Mutational analysis of a minibinder against small nuclear ribonucleoprotein F

The target, small nuclear ribonucleoprotein F, has the sequence: MSSLPLNPKPFLNGLTGKPVMVKLKWGMEYKGYLVSVDGYMNMQLANTEEYIDGALSGHLGEVLIRCNNVLYIRGVEEEEEDGEMRE

The starting minibinder, of 93 residues, has the sequence: PRRFRREIERTVEYEGYRYRVRGKALFVDDGDEPEAAIIIAPTTEIERPGEPPRYMVLFELLASRPEDFQDRVWERLDEAAEEAAEEYRRERR

A model of the two together, with the target as the first chain:
Amino acid sequence: MSSLPLNPKPFLNGLTGKPVMVKLKWGMEYKGYLVSVDGYMNMQLANTEEYIDGALSGHLGEVLIRCNNVLYIRGVEEEEEDGEMRE
Amino acid sequence: PRRFRREIERTVEYEGYRYRVRGKALFVDDGDEPEAAIIIAPTTEIERPGEPPRYMVLFELLASRPEDFQDRVWERLDEAAEEAAEEYRRERR
């Protein structure tokens, strides 16, 4: 029997300061910058946009999300320009 | 599922400071008990006798305080959310 618990903090710490997409168990998605994660895995997002059924529903700004409502979280690609390969 | 928003506010006292925490909670009612999914634009007013009030975004406050303070804040916010959910259910009838 494994006695070592899985620790999700290293994964979330790696996403801190980066744009993320958070999907809640009810299907709403929130895209914003992951500003902080507390000891209970509650998340704070900045510049947050709400998506419902894949369509932008609104801009919420700063949002606090409780971890028990989160279905998943993933990093997203940058939002600025086409990267470095401009023509 | 139905979505609704409620202003929530609670005061937490910790080590001589009074923290008035507030935000707009977005609730989801999927036929069972409404649950607060997120808190939008959470803010905190910090008061101490002899000092002018200060304001912080809740996340900055939580990140800068010990975990037992965080527990108290969440306990109070959960109480506020339960109260709002109960009021919503009463009005639905």

At the site, the binder's third strand pairs with the target backbone at Glu62 and Leu64. Nearby binder side chains cover a largely hydrophobic patch that includes target Trp26, Met28, Tyr30, Leu60 and Ile65, while the binder's helices reach target Tyr40, Asn42, Gln44 and Arg66. All structures and binding effects described here are computed, not measured. Each mutant is compared with the parent sequence, meaning the best design so far. Mutated residues always belong to the binder, and their contact partners to the target.

Ala41Arg alters the loop after the third strand, where alanine forms a backbone hydrogen bond with target Glu62. The model predicts improved binding, and the mutation is kept. Arginine preserves that bond and also bonds to the backbone of Leu60, which may secure the end of the strand.

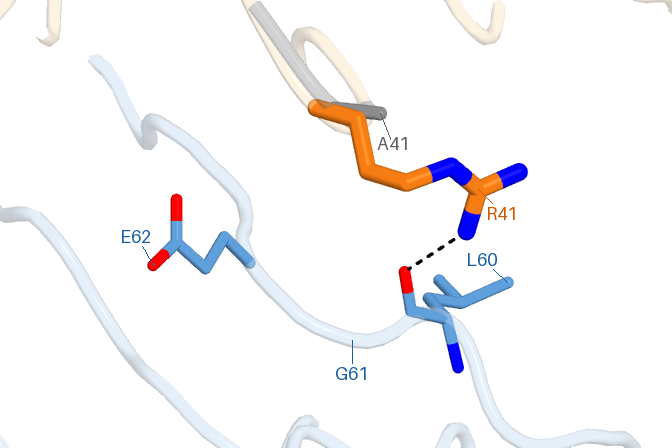
Ala41Arg beside target Leu60, Gly61 and Glu62, with the old side chain gray, the new one orange and target residues blue. In every panel, a dashed line is a polar contact in that particular model; the text counts only contacts that most of the models share.

Ala37Ile and Ile39Met, at strand positions touching target Trp26, Asn69 and Leu64, are combined with Glu67Asp and Asp78Lys in the second helix, where Glu67 meets Tyr40 and Asp78 pairs with Arg66. Binding is expected to be far weaker than the parent's. Ile37 reaches Leu24, but the bond to Asn69 and the salt bridge to Arg66 disappear, and Asp67 only grazes Tyr40. Charge reversal near Arg66 is one plausible cause.

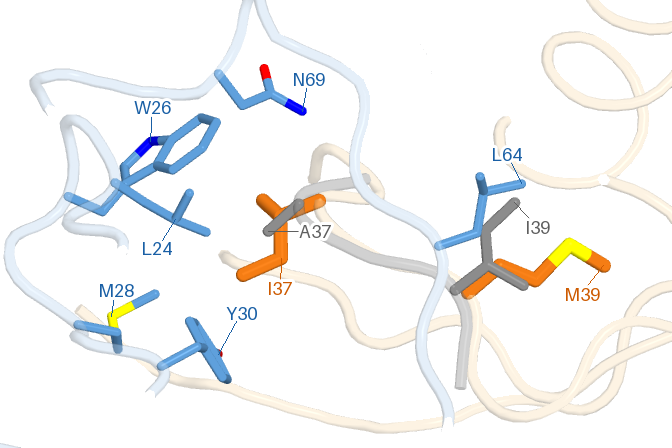
Ala37Ile and Ile39Met with target Leu24, Trp26, Leu64 and Asn69.

Val28Ile, Ile40Lys, Arg41His and Glu67Gln replace residues that contact target Trp26 and Met28, Leu60, the backbone around Glu62, and Tyr40, respectively. This mutant loses much of its predicted affinity. It cannot be placed reliably on the target, so its contacts offer no explanation.

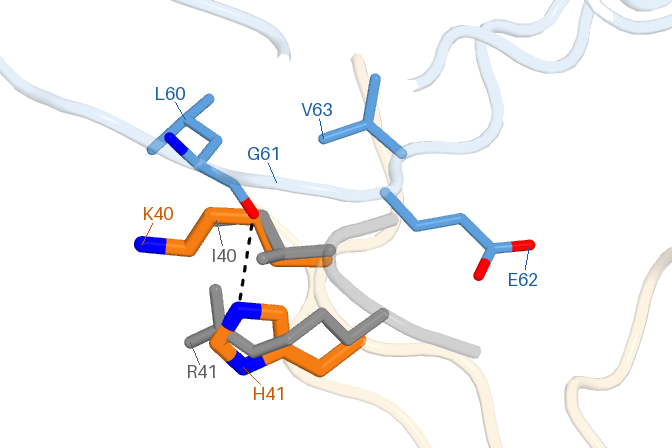
Arg41His and Ile40Lys with target Leu60 through Val63.

Glu35Gly and Ala37Leu change third-strand residues that both lie against target Trp26, with Glu35 also forming a salt bridge to Lys25. Together they push modelled binding sharply downward. Leu37 gains a backbone bond with Arg66, but Gly35 makes no lasting contact. Losing the glutamate's interactions, along with glycine's flexibility, may outweigh that gain.

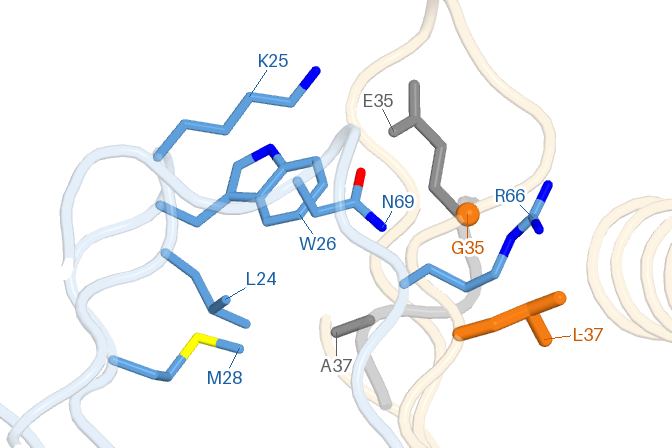
Ala37Leu and Glu35Gly with target Lys25, Trp26 and Arg66.

Ile40Gly and Arg41Ala truncate residues that respectively rest on and hydrogen bond to target Leu60. The model reports severely impaired binding. The backbone bond to Glu62 survives, but neither position holds Leu60. Glycine probably leaves a hydrophobic gap and loosens the strand.

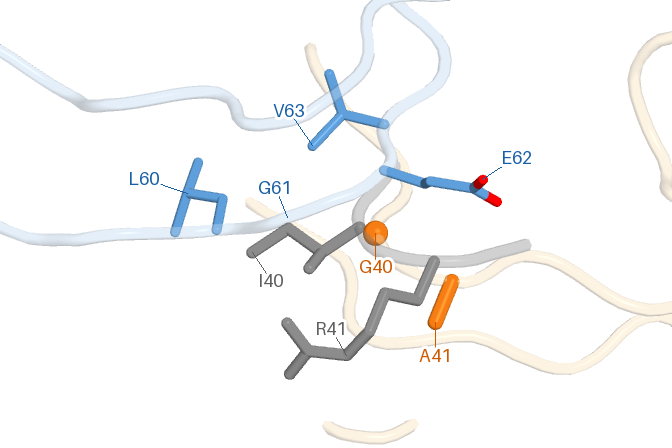
Arg41Ala and Ile40Gly with target Leu60 through Val63.

Val28Phe enlarges a second-strand residue facing target Trp26 and Met28, while Trp74Phe shrinks a second-helix residue covering Asn42, Leu64 and Arg66. We would expect weaker binding than the parent's. Phe28 adds Leu24, but Phe74 gives up Leu64, and the third strand's backbone bonds to Asn69 vanish, suggesting a less favorable seating.

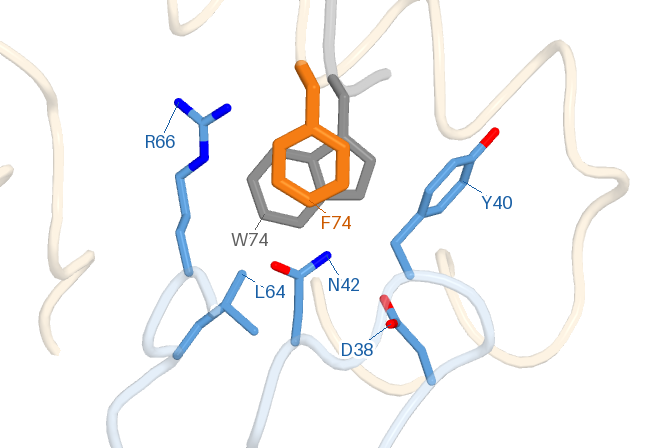
Trp74Phe with target Asn42, Leu64 and Arg66.

Ile38Leu reshapes a third-strand side chain lying on target Tyr30, Val63 and Ile65, and Val57Ser replaces a fifth-strand residue that brushes Gln44. The mutant gains predicted affinity and becomes the parent sequence. Leu38 retains Tyr30 and Ile65, and Ser57 lightly touches Glu62. These contacts do not readily explain the improvement.

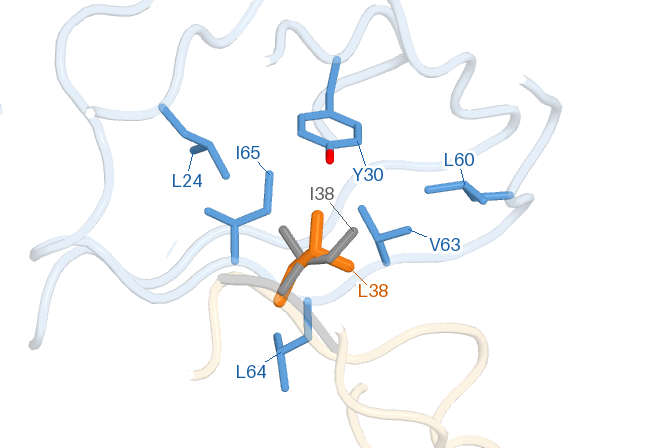
Ile38Leu with target Tyr30, Val63 and Ile65.

Arg41Ile and Pro42His alter the loop beside target Leu60 and Glu62, while Leu58Trp and Phe59Tyr alter first-helix residues that cover Leu64 and Gln44 between them. The set drives computed binding steeply down. Trp58 makes new contacts, but the Leu60 hydrogen bond is lost, His42 has no stable partner and Tyr59 shifts to Val35. The bulkier helix may fit poorly.

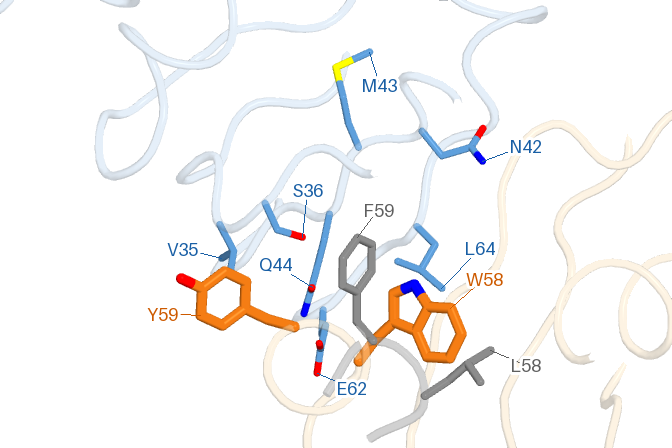
Phe59Tyr and Leu58Trp with target Val35, Gln44, Glu62 and Leu64.

Ile40Met and Phe59Ser replace side chains resting on target Leu60 and on Gln44 and Leu64, respectively. The model returns essentially unaltered binding, and the parent is retained. Met40 still covers Leu60, and Ser59 meets Gln44 and Glu62, suggesting that position 40 accepts another hydrophobic residue and that the ring at 59 is not essential.

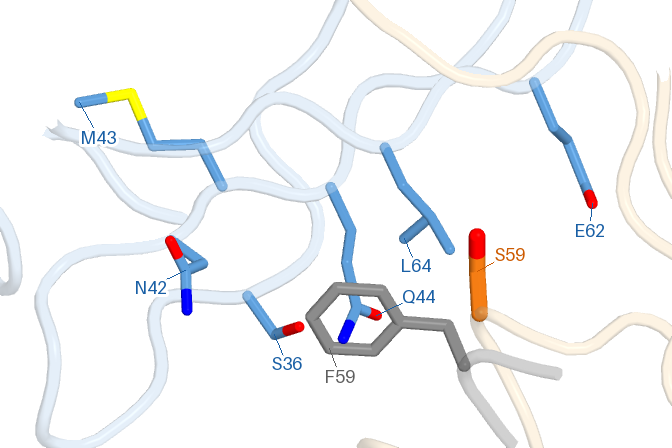
Phe59Ser with target Gln44, Glu62 and Leu64.

Leu26Asn, at a second-strand position skimming target Tyr30 and Glu50, accompanies Arg41Ile, Phe59Gln and Asp78Trp, whose original partners include Leu60, Gln44 and Arg66, respectively. Binding is expected to be weaker than the parent's. Trp78 spreads over Leu64, Ile65 and Arg66, but Asn26 holds nothing, Gln59 moves toward Val35 and the Leu60 bond is lost. Binder Trp74 also leaves Arg66, perhaps crowded by the new tryptophan.

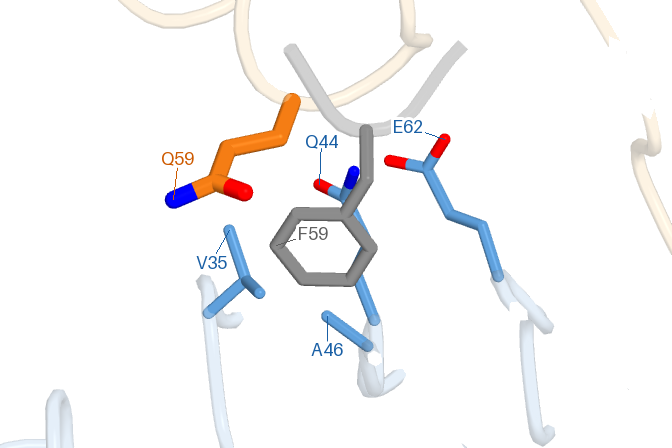
Phe59Gln with target Val35, Gln44 and Glu62, the old binder superimposed on the new pose.

Val28Ser and Arg41Met change the residue against target Trp26 and Met28 and the one bonded to Leu60. The mutant suffers a large loss of predicted affinity. Ser28 keeps the same neighbors, while Met41 lacks the Leu60 bond. A small polar group on that hydrophobic patch may contribute, although the two effects cannot be separated.

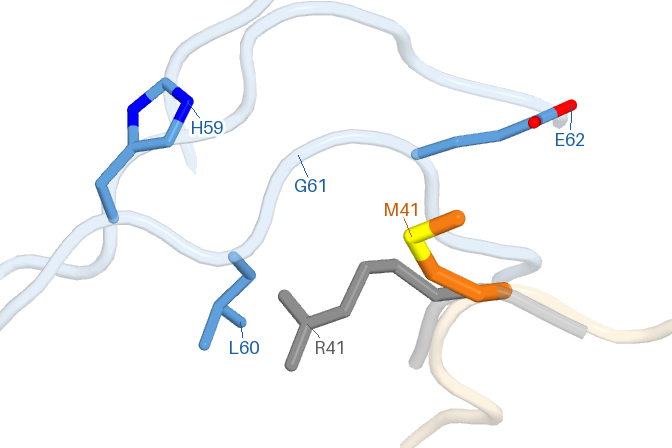
Arg41Met with target His59 through Glu62.

Leu26Gln, Leu62Phe, Trp74Ile and Asp78Phe are introduced together. In the parent, Leu26 skims target Tyr30 and Glu50, first-helix Leu62 has no regular partner, Trp74 covers Asn42, Leu64 and Arg66, and Asp78 pairs with Arg66. The mutations push modelled binding upward, and all are carried forward. Gln26 hydrogen bonds to Tyr30 and Glu50, Phe62 brushes Gln44, Ile74 keeps Asn42 and Leu64, and Phe78 lies on Leu64 and Arg66. The new bonds may help, and the smaller residue at 74 may make room for the ring at 78.

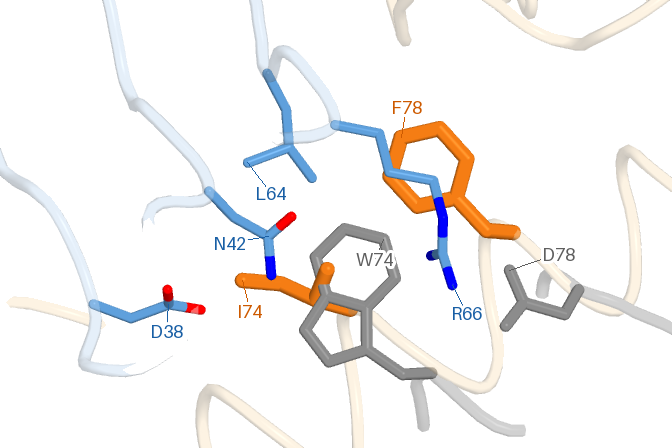
Trp74Ile and Asp78Phe with target Asn42, Leu64 and Arg66.

Arg3Trp replaces a first-strand residue touching target Met28 and Ile52, and Glu35Phe replaces the partner of Lys25 and Trp26. The model predicts impaired binding. Trp3 keeps only Ile52 and Phe35 only Trp26, so the rings apparently fail to repay the interactions they displace.

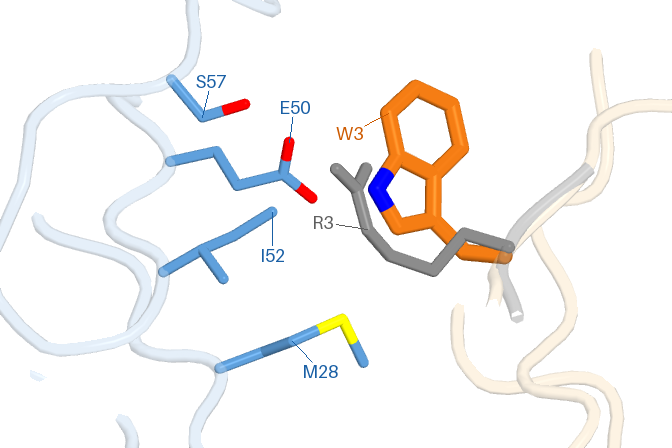
Arg3Trp with target Met28, Glu50 and Ile52.

Ala37Leu, beside target Trp26, is now paired with Glu82Asp, at a second-helix position without a consistent contact. We would expect stronger binding than the parent's, and both mutations are adopted. Leu37 nestles among Leu24, Trp26, Met28 and Asn69 and bonds to the Arg66 backbone, while Asp82 forms a salt bridge with Arg66. Either could help, and the earlier predicted loss with Leu37 probably reflects Gly35 or the different background.

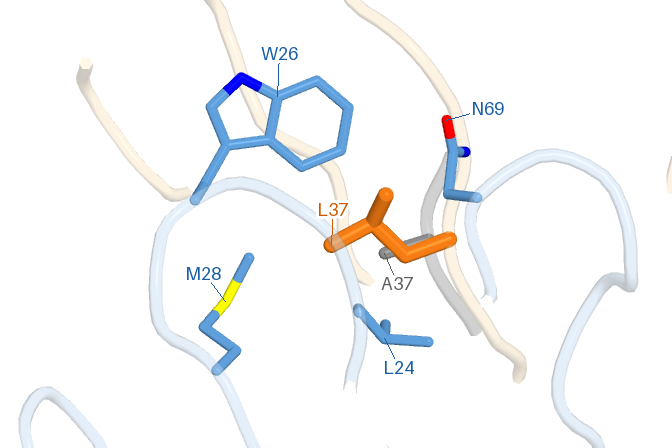
Ala37Leu with target Leu24, Trp26, Met28 and Asn69.

Glu35Asp shortens a residue that now touches target Trp26 and hydrogen bonds to Asn69. The mutant roughly keeps its predicted affinity and is not adopted. Asp35 only grazes Asn69, implying that the glutamate's contacts matter little in this background.

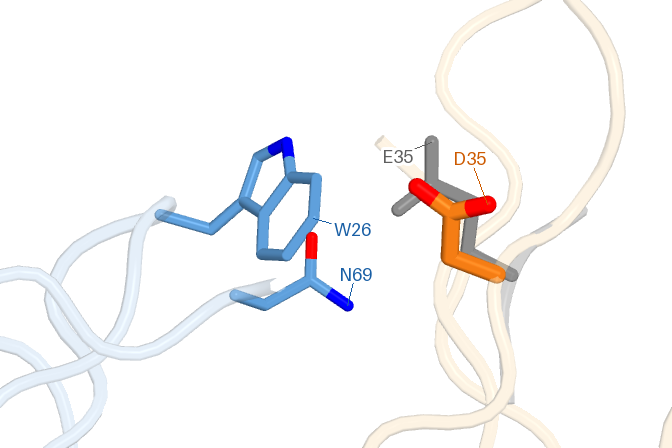
Glu35Asp with target Trp26 and Asn69.

Leu37Phe, Arg41Asp, Phe59Ile and Asp71Leu respectively alter contacts with the target's Trp26 patch, its Leu60 backbone, its surface around Gln44 and Leu64, and the like-charged Asp38. They move computed binding downward. Phe37 reaches Tyr30 and Leu71 rests against Asp38, but Asp41 loses the Leu60 bond and Ile59 abandons most of the phenylalanine's partners. Those losses, or an acid close to Glu62, may be responsible.

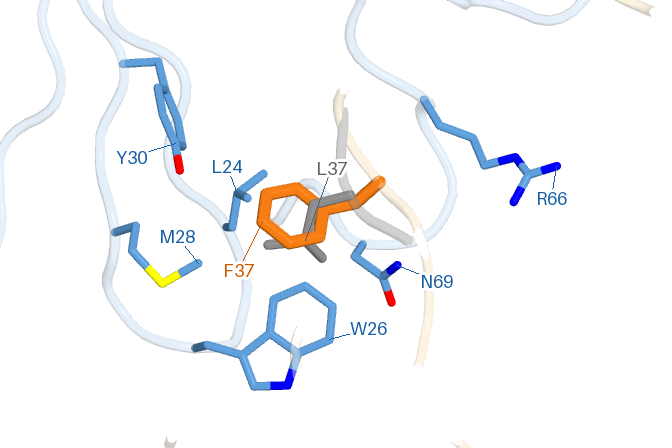
Leu37Phe with target Leu24, Trp26, Met28 and Tyr30.

Phe78Val shrinks the side chain spanning target Leu64 and Arg66. The model indicates impaired binding. Val78 reaches only Arg66, and binder Phe59 also loses Leu64. This single mutation suggests that a large side chain at 78 helps by covering Leu64.

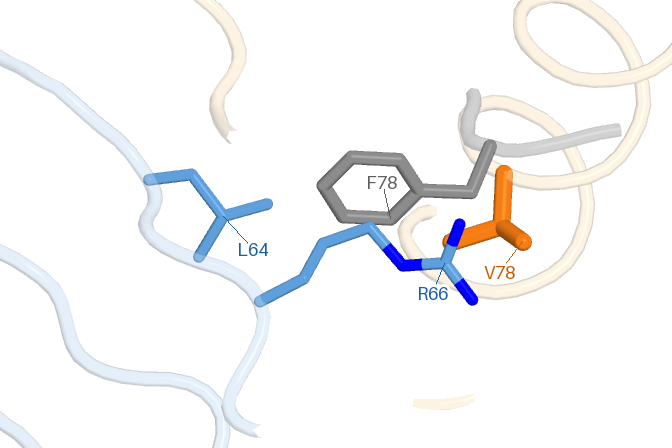
Phe78Val with target Leu64 and Arg66.

Ile39Val and Arg41Ala trim the residues that lie on target Leu64 and bond to Leu60, respectively. Binding is expected to be on par with that of the parent, which is retained. Both interactions disappear, but backbone pairing with Leu64 and Glu62 persists, suggesting that these larger side chains are dispensable at this stage.

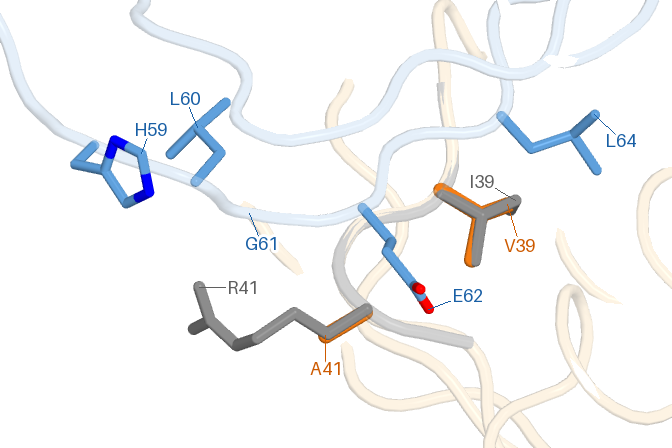
Ile39Val and Arg41Ala with target Leu60, Glu62 and Leu64.

The best design carries Leu26Gln, Ala37Leu, Ile38Leu, Ala41Arg, Val57Ser, Leu62Phe, Trp74Ile, Asp78Phe and Glu82Asp. Its interface is confidently modelled, and its predicted binding is far better than the starting design's.

Its sequence is: PRRFRREIERTVEYEGYRYRVRGKAQFVDDGDEPEALLIIRPTTEIERPGEPPRYMSLFELFASRPEDFQDRVIERLFEAADEAAEEYRRERR

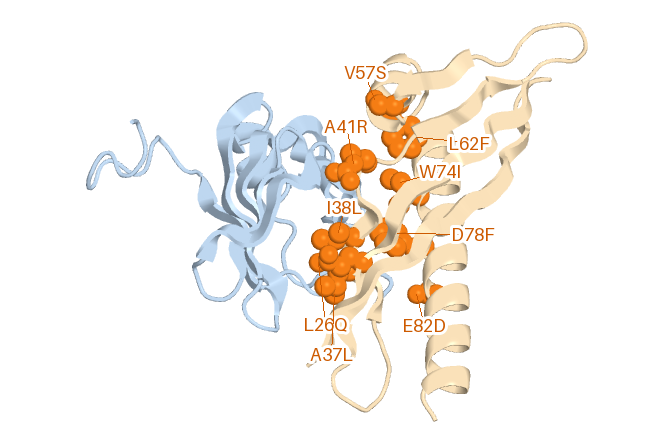
The final complex, with the target pale blue, the binder pale orange and side chains that differ from the start as orange spheres.

The predictions favor a binder whose backbone at positions 37, 39 and 41 pairs with target Arg66, Leu64 and Glu62. Hydrophobic side chains surround this pairing: valine at 28 and leucine at 37 against target Trp26, leucine at 38 against Tyr30 and Ile65, and isoleucine or methionine at 40 against Leu60. Arginine at 41 helps early but appears replaceable later. On the second helix, phenylalanine at 78 is preferred to valine for covering Leu64 and Arg66. Isoleucine at 74, glutamine at 26 facing Tyr30 and Glu50, and aspartate at 82 facing Arg66 belong to favorable combinations, though none is tested alone. With the same caution about combined mutations, the predictions argue against glycine in the third strand, serine at 28, lysine at 40 or 78, and aromatic replacements for the charged residues at 3 and 35.